# Substitutions in a minibinder for an Actinomycetes decarboxylase

The target is 2-oxo-4-hydroxy-4-carboxy-5-ureidoimidazoline decarboxylase from Actinomycetes.

Target sequence: MREPSRDDLLACCASTRWADGVAGRPYPDLAGLLDRSDGVLAMLNWADVEEALAAHPRIGDRRQGGDRESAWSRDEQSGTASAEEDVLRRLRAGNAAYEERFGHVYLVCATGRSAPEMLAILEDRLGNVPEKERMVVRDELGKIVRLRLAKLWEEGA

Starting binder: MTEEHDADYWQIFFIFKVYYKRAKRRGASEEEIEEIFDEVMEESIKNFPEMFQLIKEKPEHRKFLLEIIDEYGDEELARLLRKQISKV

Here is the predicted structure of the unmutated complex.
Amino acid sequence: MREPSRDDLLACCASTRWADGVAGRPYPDLAGLLDRSDGVLAMLNWADVEEALAAHPRIGDRRQGGDRESAWSRDEQSGTASAEEDVLRRLRAGNAAYEERFGHVYLVCATGRSAPEMLAILEDRLGNVPEKERMVVRDELGKIVRLRLAKLWEEGA
Amino acid sequence: MTEEHDADYWQIFFIFKVYYKRAKRRGASEEEIEEIFDEVMEESIKNFPEMFQLIKEKPEHRKFLLEIIDEYGDEELARLLRKQISKV
């Protein structure tokens, strides 16, 4: 049985409502923690989701700051440097367009995805009606939070 | 024509998808998923009362939600959720 602290939970997702909904109880295993988290996240109003997104200035800065050299430099050995540079340029332009259209950072779970894939997803999502895009944001946030909760759980082992 | 509540329809679909996936991870039977959906529906009506009233009263609102379900749900989720909506 483990009881995550509120501060540890806020590091996984910056929504106060979410953190309060998950905190204050022990969990027998990670699956129980993830199930509770998923339910609380799904019921958040949009303002709560925006609170979580705004606390990602660190993540949003990575999207707006252009080159995330540690993350993108893994691909330096690709042998397609000009294509990689073009992809990064298009990601920066796409991020700016996304934020102009939707009013928040482009959120995407990067695990298992390449820069060209994230660009293709961004370009597809730019065409979504705003209400559909809100659902997509909720889905991607859920993936990110599940990964962070798994890391939090492993650290407490 | 549904614009005032469009985000709510998408969120309702998302809520059911979350509980569906949770039930599948736990090995729930179809009967158990139906029971879970009954509970989720009761809570959803409490949280979105105006939207569910529109679904009862206006065919275009019901159609909008059903189209989301059919386009973005897998076969089993869409079938079970359509069954749930038919009770509204």
């Amino acid at each position: 049985m483990r009881e995550p602290s509120r501060d540890d939970l806020l590091a996984c997702c910056a929504s106060t409502r979410w953190a309060d909904g998950v905190a204050g109880r022990p969990y027998p295993d990670l699956a129980g923690l993830l199930d509770r988290s998923d339910g609380v996240l799904a019921m958040l109003n949009w303002a709560d989701v925006e609170e979580a997104l705004a606390a990602h200035p660190r993540i949003g800065d990575r999207r707006q700051g252009g080159d995330r050299e540690s993350a993108w430099s893994r691909d330096e050995q690709s042998g397609t440097a000009s294509a990689e540079e073009d992809v990064l340029r298009r990601l920066r332009a796409g991020n700016a367009a996304y934020e102009e259209r939707f009013g928040h950072v482009y959120l995407v779970c990067a695990t298992g995805r390449s820069a060209p894939e994230m660009l293709a997803i961004l370009e597809d999502r730019l065409g979504n009606v705003p209400e559909k895009e809100r659902m997509v944001v909720r889905d991607e946030l859920g993936k990110i939070v599940r990964l962070r909760l798994a890391k939090l759980w492993e650290e407490g082992a | 024509m549904t614009e005032e509540h469009d985000a709510d329809y998408w969120q309702i679909f998302f809520i059911f998808k979350v509980y569906y996936k949770r039930a599948k991870r736990r090995g729930a039977s179809e009967e158990e998923i139906e029971e879970i959906f009954d509970e989720v529906m009761e809570e959803s009506i409490k949280n979105f009362p105006e939207m569910f009233q529109l679904i009862k009263e206006k065919p275009e609102h019901r159609k909008f939600l059903l189209e989301i379900i059919d386009e973005y749900g897998d076969e089993e989720l869409a079938r079970l959720l359509r069954k749930q909506i038919s009770k509204v």

None of these binders has been made or tested, so all structures and binding effects are predictions.

## 1. p.Val18Ala

Problem: What happens when p.Val18Ala shortens a side chain in the binder's first helix?

Solution: The mutant ranks far worse than the starting design, which remains the baseline. Val18 rests against target Asp38 and Ala42, whereas the alanine mutant has no reliably predicted binding position. Valine's two extra carbons probably provide a close fit.

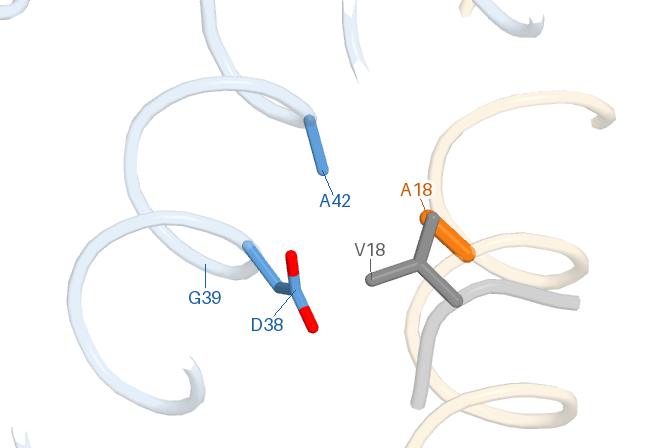
The p.Val18Ala site, with the old side chain gray, the new one orange, and target Asp38, Gly39 and Ala42 blue. In every panel, a dashed line is a polar contact in that particular model; the text counts only contacts that most of the models share.

## 2. p.Tyr19His

Problem: How does the binder respond to a different ring one position along, p.Tyr19His?

Solution: It is predicted to bind worse. Tyr19 only grazes target Gly39, and the smaller histidine makes no lasting contact. So faint a contact does not fully explain the loss.

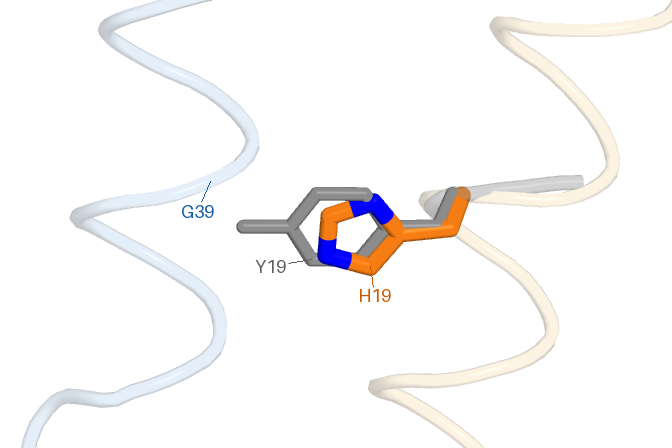
The p.Tyr19His substitution beside target Gly39.

## 3. p.Tyr72Arg

Problem: What does a positive charge in the binder's fourth helix, p.Tyr72Arg, do?

Solution: Predicted binding is about the same, and the baseline keeps tyrosine. Tyr72 lies against target Lys132 and hydrogen-bonds to it. Arginine still touches that lysine but replaces the bond with a like charge, suggesting the bond contributes little.

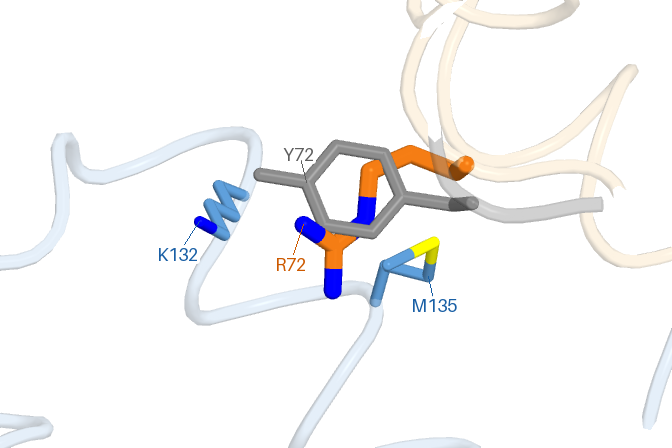
The p.Tyr72Arg substitution with target Lys132 and Met135.

## 4. p.Asp6Asn

Problem: Does removing a charge early in the binder's first helix, with p.Asp6Asn, matter?

Solution: The mutant ranks level with the baseline and is not kept. Asparagine preserves the contact with target Glu131 while ending a close pairing of negative charges, so that repulsion seems to cost little.

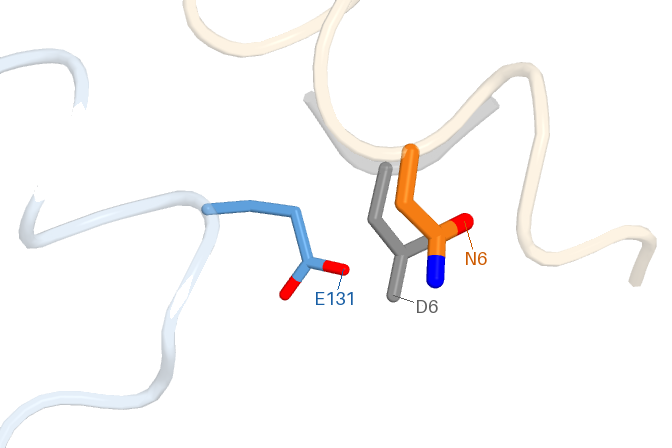
The p.Asp6Asn substitution near target Glu131.

## 5. p.Asp6Ser + p.Tyr19Ile + p.Arg22Lys

Problem: How does the first-helix combination p.Asp6Ser + p.Tyr19Ile + p.Arg22Lys fare?

Solution: It brings a large predicted loss. Binder Lys22 gains a salt bridge to target Asp35, but Ser6 scarcely reaches target Glu131 and Ile19 loses tyrosine's light touch on target Gly39. These modest shifts neither explain the drop nor single out a cause.

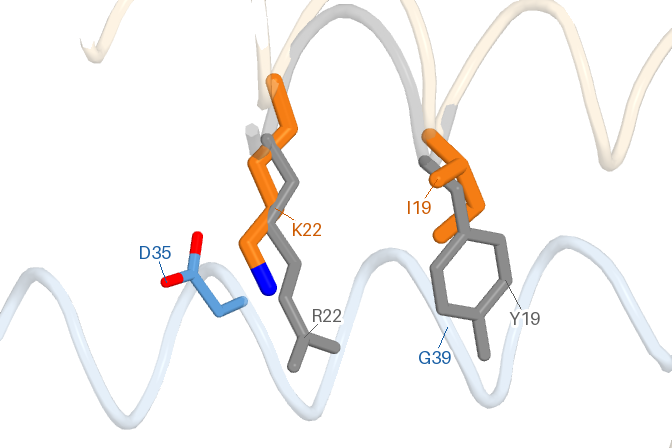
The p.Arg22Lys and p.Tyr19Ile substitutions with target Asp35 and Gly39.

## 6. p.Arg22Lys

Problem: What does p.Arg22Lys do alone?

Solution: The ranking hardly moves, and the baseline stands. Both long, positive side chains lean on target Asp35, here without a salt bridge. The previous loss therefore probably involves the other substitutions.

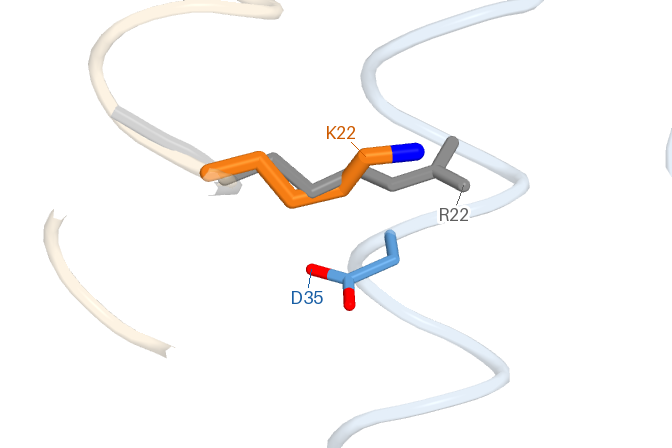
The p.Arg22Lys substitution beside target Asp35.

## 7. p.Ile15Ser

Problem: What follows when p.Ile15Ser puts a small polar residue midway along the binder's first helix?

Solution: This is a far poorer predicted binder. Ile15 nestles against target Ala42 and Met43, and with serine the arrangement of the complex becomes uncertain. Serine is probably too short and polar to cover this hydrophobic patch.

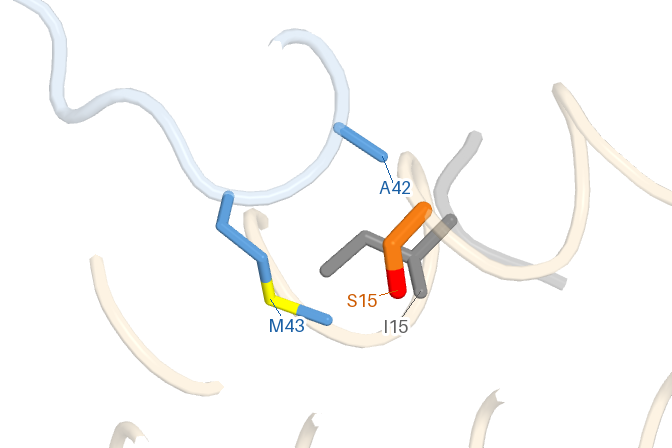
The p.Ile15Ser substitution with target Ala42 and Met43.

## 8. p.Phe14Leu + p.Arg25Ser + p.Arg26Val

Problem: Where does p.Phe14Leu + p.Arg25Ser + p.Arg26Val, all in the binder's first helix, rank?

Solution: It ranks worse. Leu14 retains phenylalanine's contacts with target Met135, Arg138 and Asp139 but misses Ala42. The binder also loses the salt bridges from Arg25 to target Asp35 and Asp38, and from Arg26 to target Asp35. Leaving that acidic patch unpaired is a plausible cost, although no substitution is isolated.

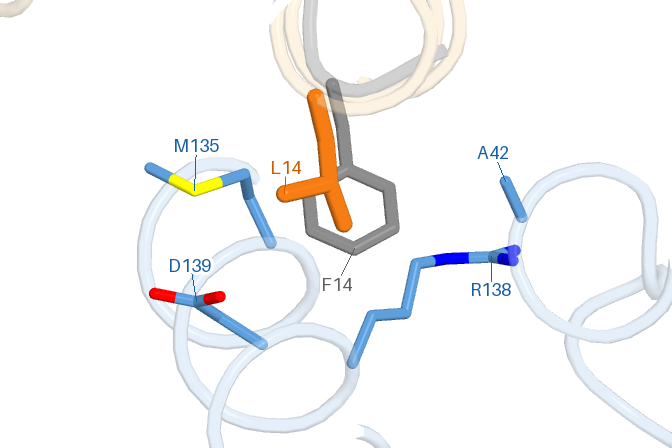
The p.Phe14Leu substitution with target Ala42, Met135, Arg138 and Asp139.

## 9. p.Ile15Phe + p.Arg22Lys + p.Arg26Ala

Problem: What is the effect of p.Ile15Phe + p.Arg22Lys + p.Arg26Ala along the same helix?

Solution: The combination is predicted to diminish binding sharply. In the baseline, Ile15 covers target Ala42 and Met43 while both arginines meet target Asp35. The mutant cannot be placed with confidence. Since p.Arg22Lys is neutral alone, suspicion falls on the bulky ring, the missing Arg26 salt bridge, or both.

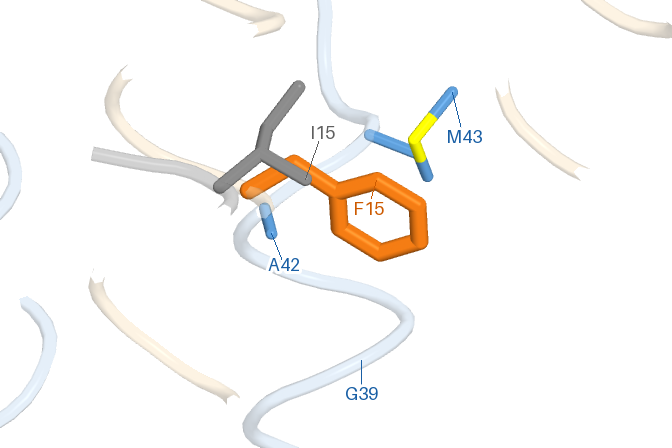
The p.Ile15Phe substitution with target Gly39, Ala42 and Met43.

## 10. p.Phe14Met + p.Arg22Thr + p.Tyr72Arg

Problem: How does p.Phe14Met + p.Arg22Thr + p.Tyr72Arg, spanning the binder's first and fourth helices, compare?

Solution: It ranks about the same, leaving the baseline in place. Of phenylalanine's partners, Met14 keeps only target Met135. Thr22 still meets target Asp35, while Arg72 disengages from target Lys132. Binder Trp10 loses target Glu131 and Lys132, and binder Phe13 loses target Met135.

New contacts may compensate: binder Tyr19 settles on target Gly39, binder Glu43 touches target Met43, and binder Asn47 hydrogen-bonds to target Arg17.

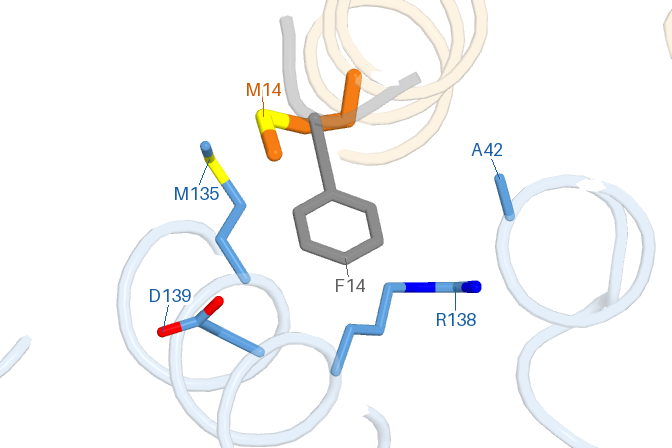
The p.Phe14Met substitution with target Ala42, Met135, Arg138 and Asp139.

## 11. p.Asp6Lys + p.Arg22Trp + p.Asn47Ser

Problem: What comes of p.Asp6Lys + p.Arg22Trp + p.Asn47Ser, in the binder's first two helices?

Solution: The mutant is a better predicted binder and becomes the baseline. Lys6 touches target Glu131 without aspartate's repulsion. Trp22 keeps the contact with target Asp35 and adds a hydrogen bond, which its ring NH can donate. Ser47 only brushes target Met43, where asparagine sat more closely, and binder Glu4 gains a salt bridge to target Arg134. No single substitution can take the credit.

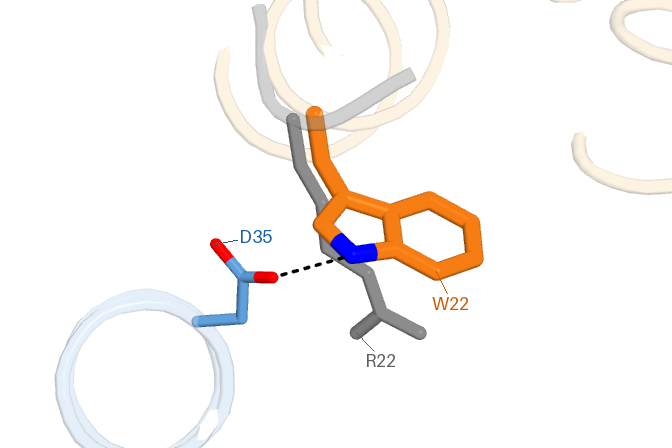
The p.Arg22Trp substitution beside target Asp35.

## 12. p.Ser47Lys

Problem: What changes when p.Ser47Lys lengthens a side chain in the binder's second helix?

Solution: The substitution is predicted to boost binding and joins the baseline. Where serine hardly reaches target Met43, lysine lies against it and hydrogen-bonds to both its backbone and target Asn45. The long chain probably supplies nonpolar contact while carrying its amino group to polar partners.

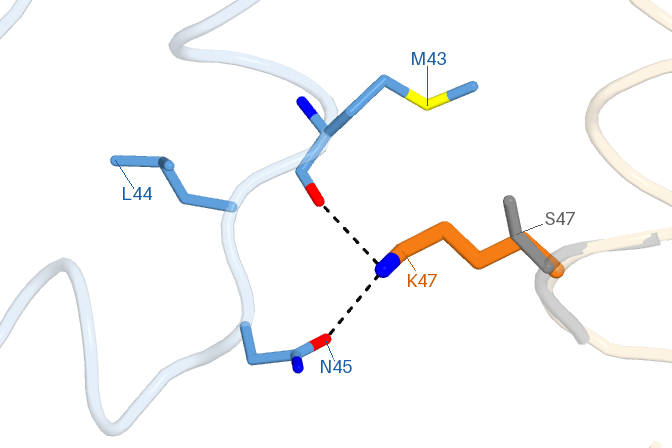
The p.Ser47Lys substitution with target Met43, Leu44 and Asn45.

## 13. p.Lys6Ile + p.Arg25Glu + p.Lys47Gln

Problem: How does this baseline respond to p.Lys6Ile + p.Arg25Glu + p.Lys47Gln?

Solution: It is predicted to bind far worse. Ile6 still touches target Glu131, and Gln47 keeps the interactions with target Met43 but not Asn45. Glu25 forfeits arginine's salt bridges to target Asp35 and Asp38. Among other shifts, binder Val18 parts from target Asp38 and binder Glu4 from target Arg134. Charge reversal beside an acidic patch is a likely but unisolated cause.

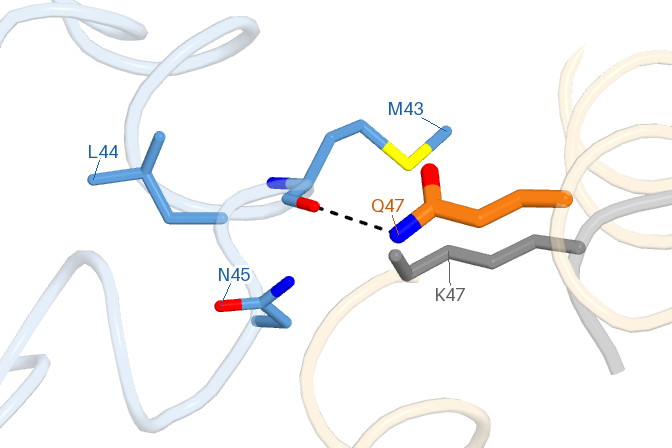
The p.Lys47Gln substitution with target Met43, Leu44 and Asn45.

## 14. p.Lys6Ile

Problem: What does p.Lys6Ile do by itself?

Solution: Predicted binding is essentially unchanged, and Lys6 stays. Either residue touches target Glu131, which binder Ala7 now also meets, while binder Glu4 loses its salt bridge to target Arg134. That bridge seems dispensable, and the previous loss points toward binder position 25, 47 or both.

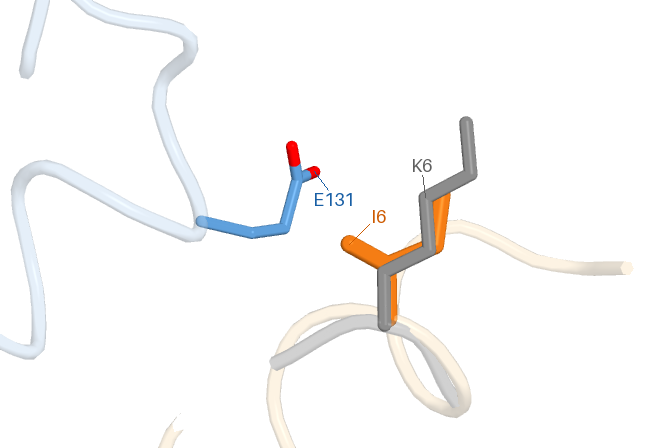
The p.Lys6Ile substitution near target Glu131.

## 15. p.Val18Lys

Problem: How does a long, positive side chain from p.Val18Lys suit the binder's first helix?

Solution: The result is a large predicted loss. Valine sits against target Asp38 and Ala42. Lysine could in principle pair with the aspartate, yet no dependable complex emerges. Together with the alanine result, this suggests a snug site for a valine-sized hydrophobic group.

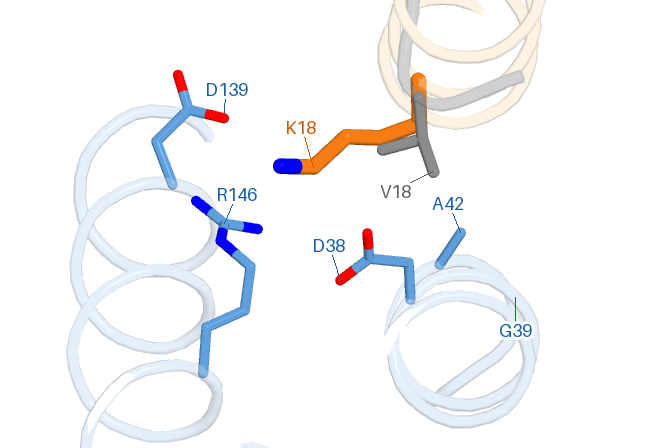
The p.Val18Lys substitution with target Asp38, Gly39, Ala42, Asp139 and Arg146.

## 16. p.Gln11Gly

Problem: What happens when p.Gln11Gly removes a side chain from the binder's first helix?

Solution: The mutant ranks far worse, and its placement on the target is uncertain. Gln11 hydrogen-bonds to the backbone of target Ala42 and Leu44, and both touches and hydrogen-bonds to target Arg138. Losing those links probably matters, and glycine may also loosen the helix.

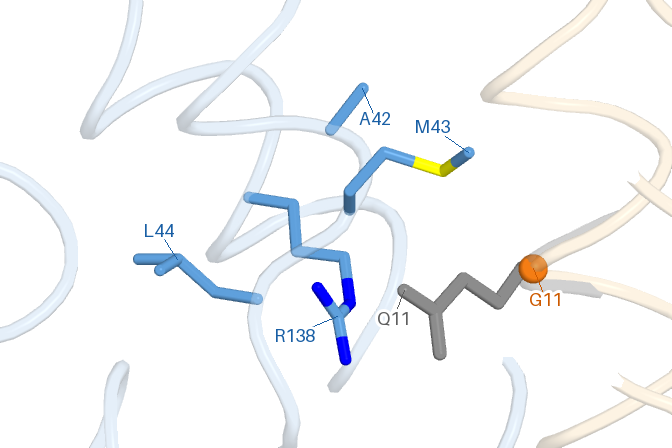
The p.Gln11Gly mutant laid onto the baseline's pose, with target Ala42, Met43, Leu44 and Arg138.

## What this target wants from a binder

The best design is mutant 12, which carries p.Asp6Lys + p.Arg22Trp + p.Asn47Lys relative to the start. It ranks far better than the start and has a confidently predicted interface.

Final binder: MTEEHKADYWQIFFIFKVYYKWAKRRGASEEEIEEIFDEVMEESIKKFPEMFQLIKEKPEHRKFLLEIIDEYGDEELARLLRKQISKV

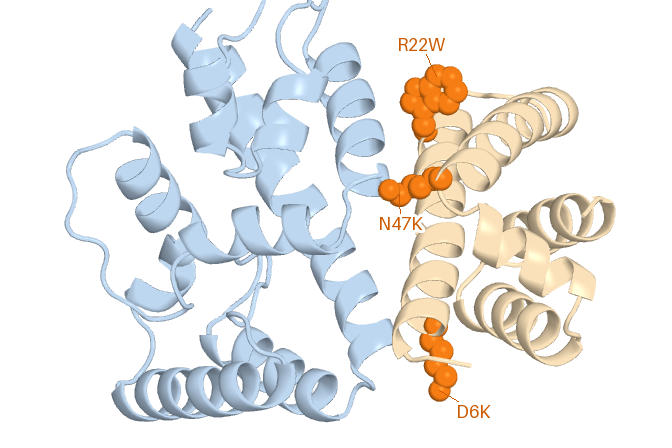
The final complex, with the target pale blue, the binder pale orange, and side chains that differ from the start as orange spheres.

The predictions favor an interface carried by the binder's first helix. At its center, Gln11 supplies hydrogen bonds, while the branched, hydrophobic Ile15 and Val18 fit around target Ala42. Binder Trp10 and Phe14 add aromatic contact with target Met135, although one combination tolerates Met14. Tyrosine is preferred to histidine at position 19.

Around that center, the predictions favor a positive Arg25 facing target Asp35 and Asp38, and a long hydrogen-bond donor, Lys47, reaching target Met43 and Asn45. Binder Trp22 appears to suit target Asp35, though its support, like that for Arg25, comes only from combined substitutions. Binder positions 6 and 72 tolerate the single substitutions tried.

The predictions argue against glycine at binder position 11, serine at 15, and alanine or lysine at 18. With less certainty, they also disfavor a bulky ring at 15 and a negative charge at 25.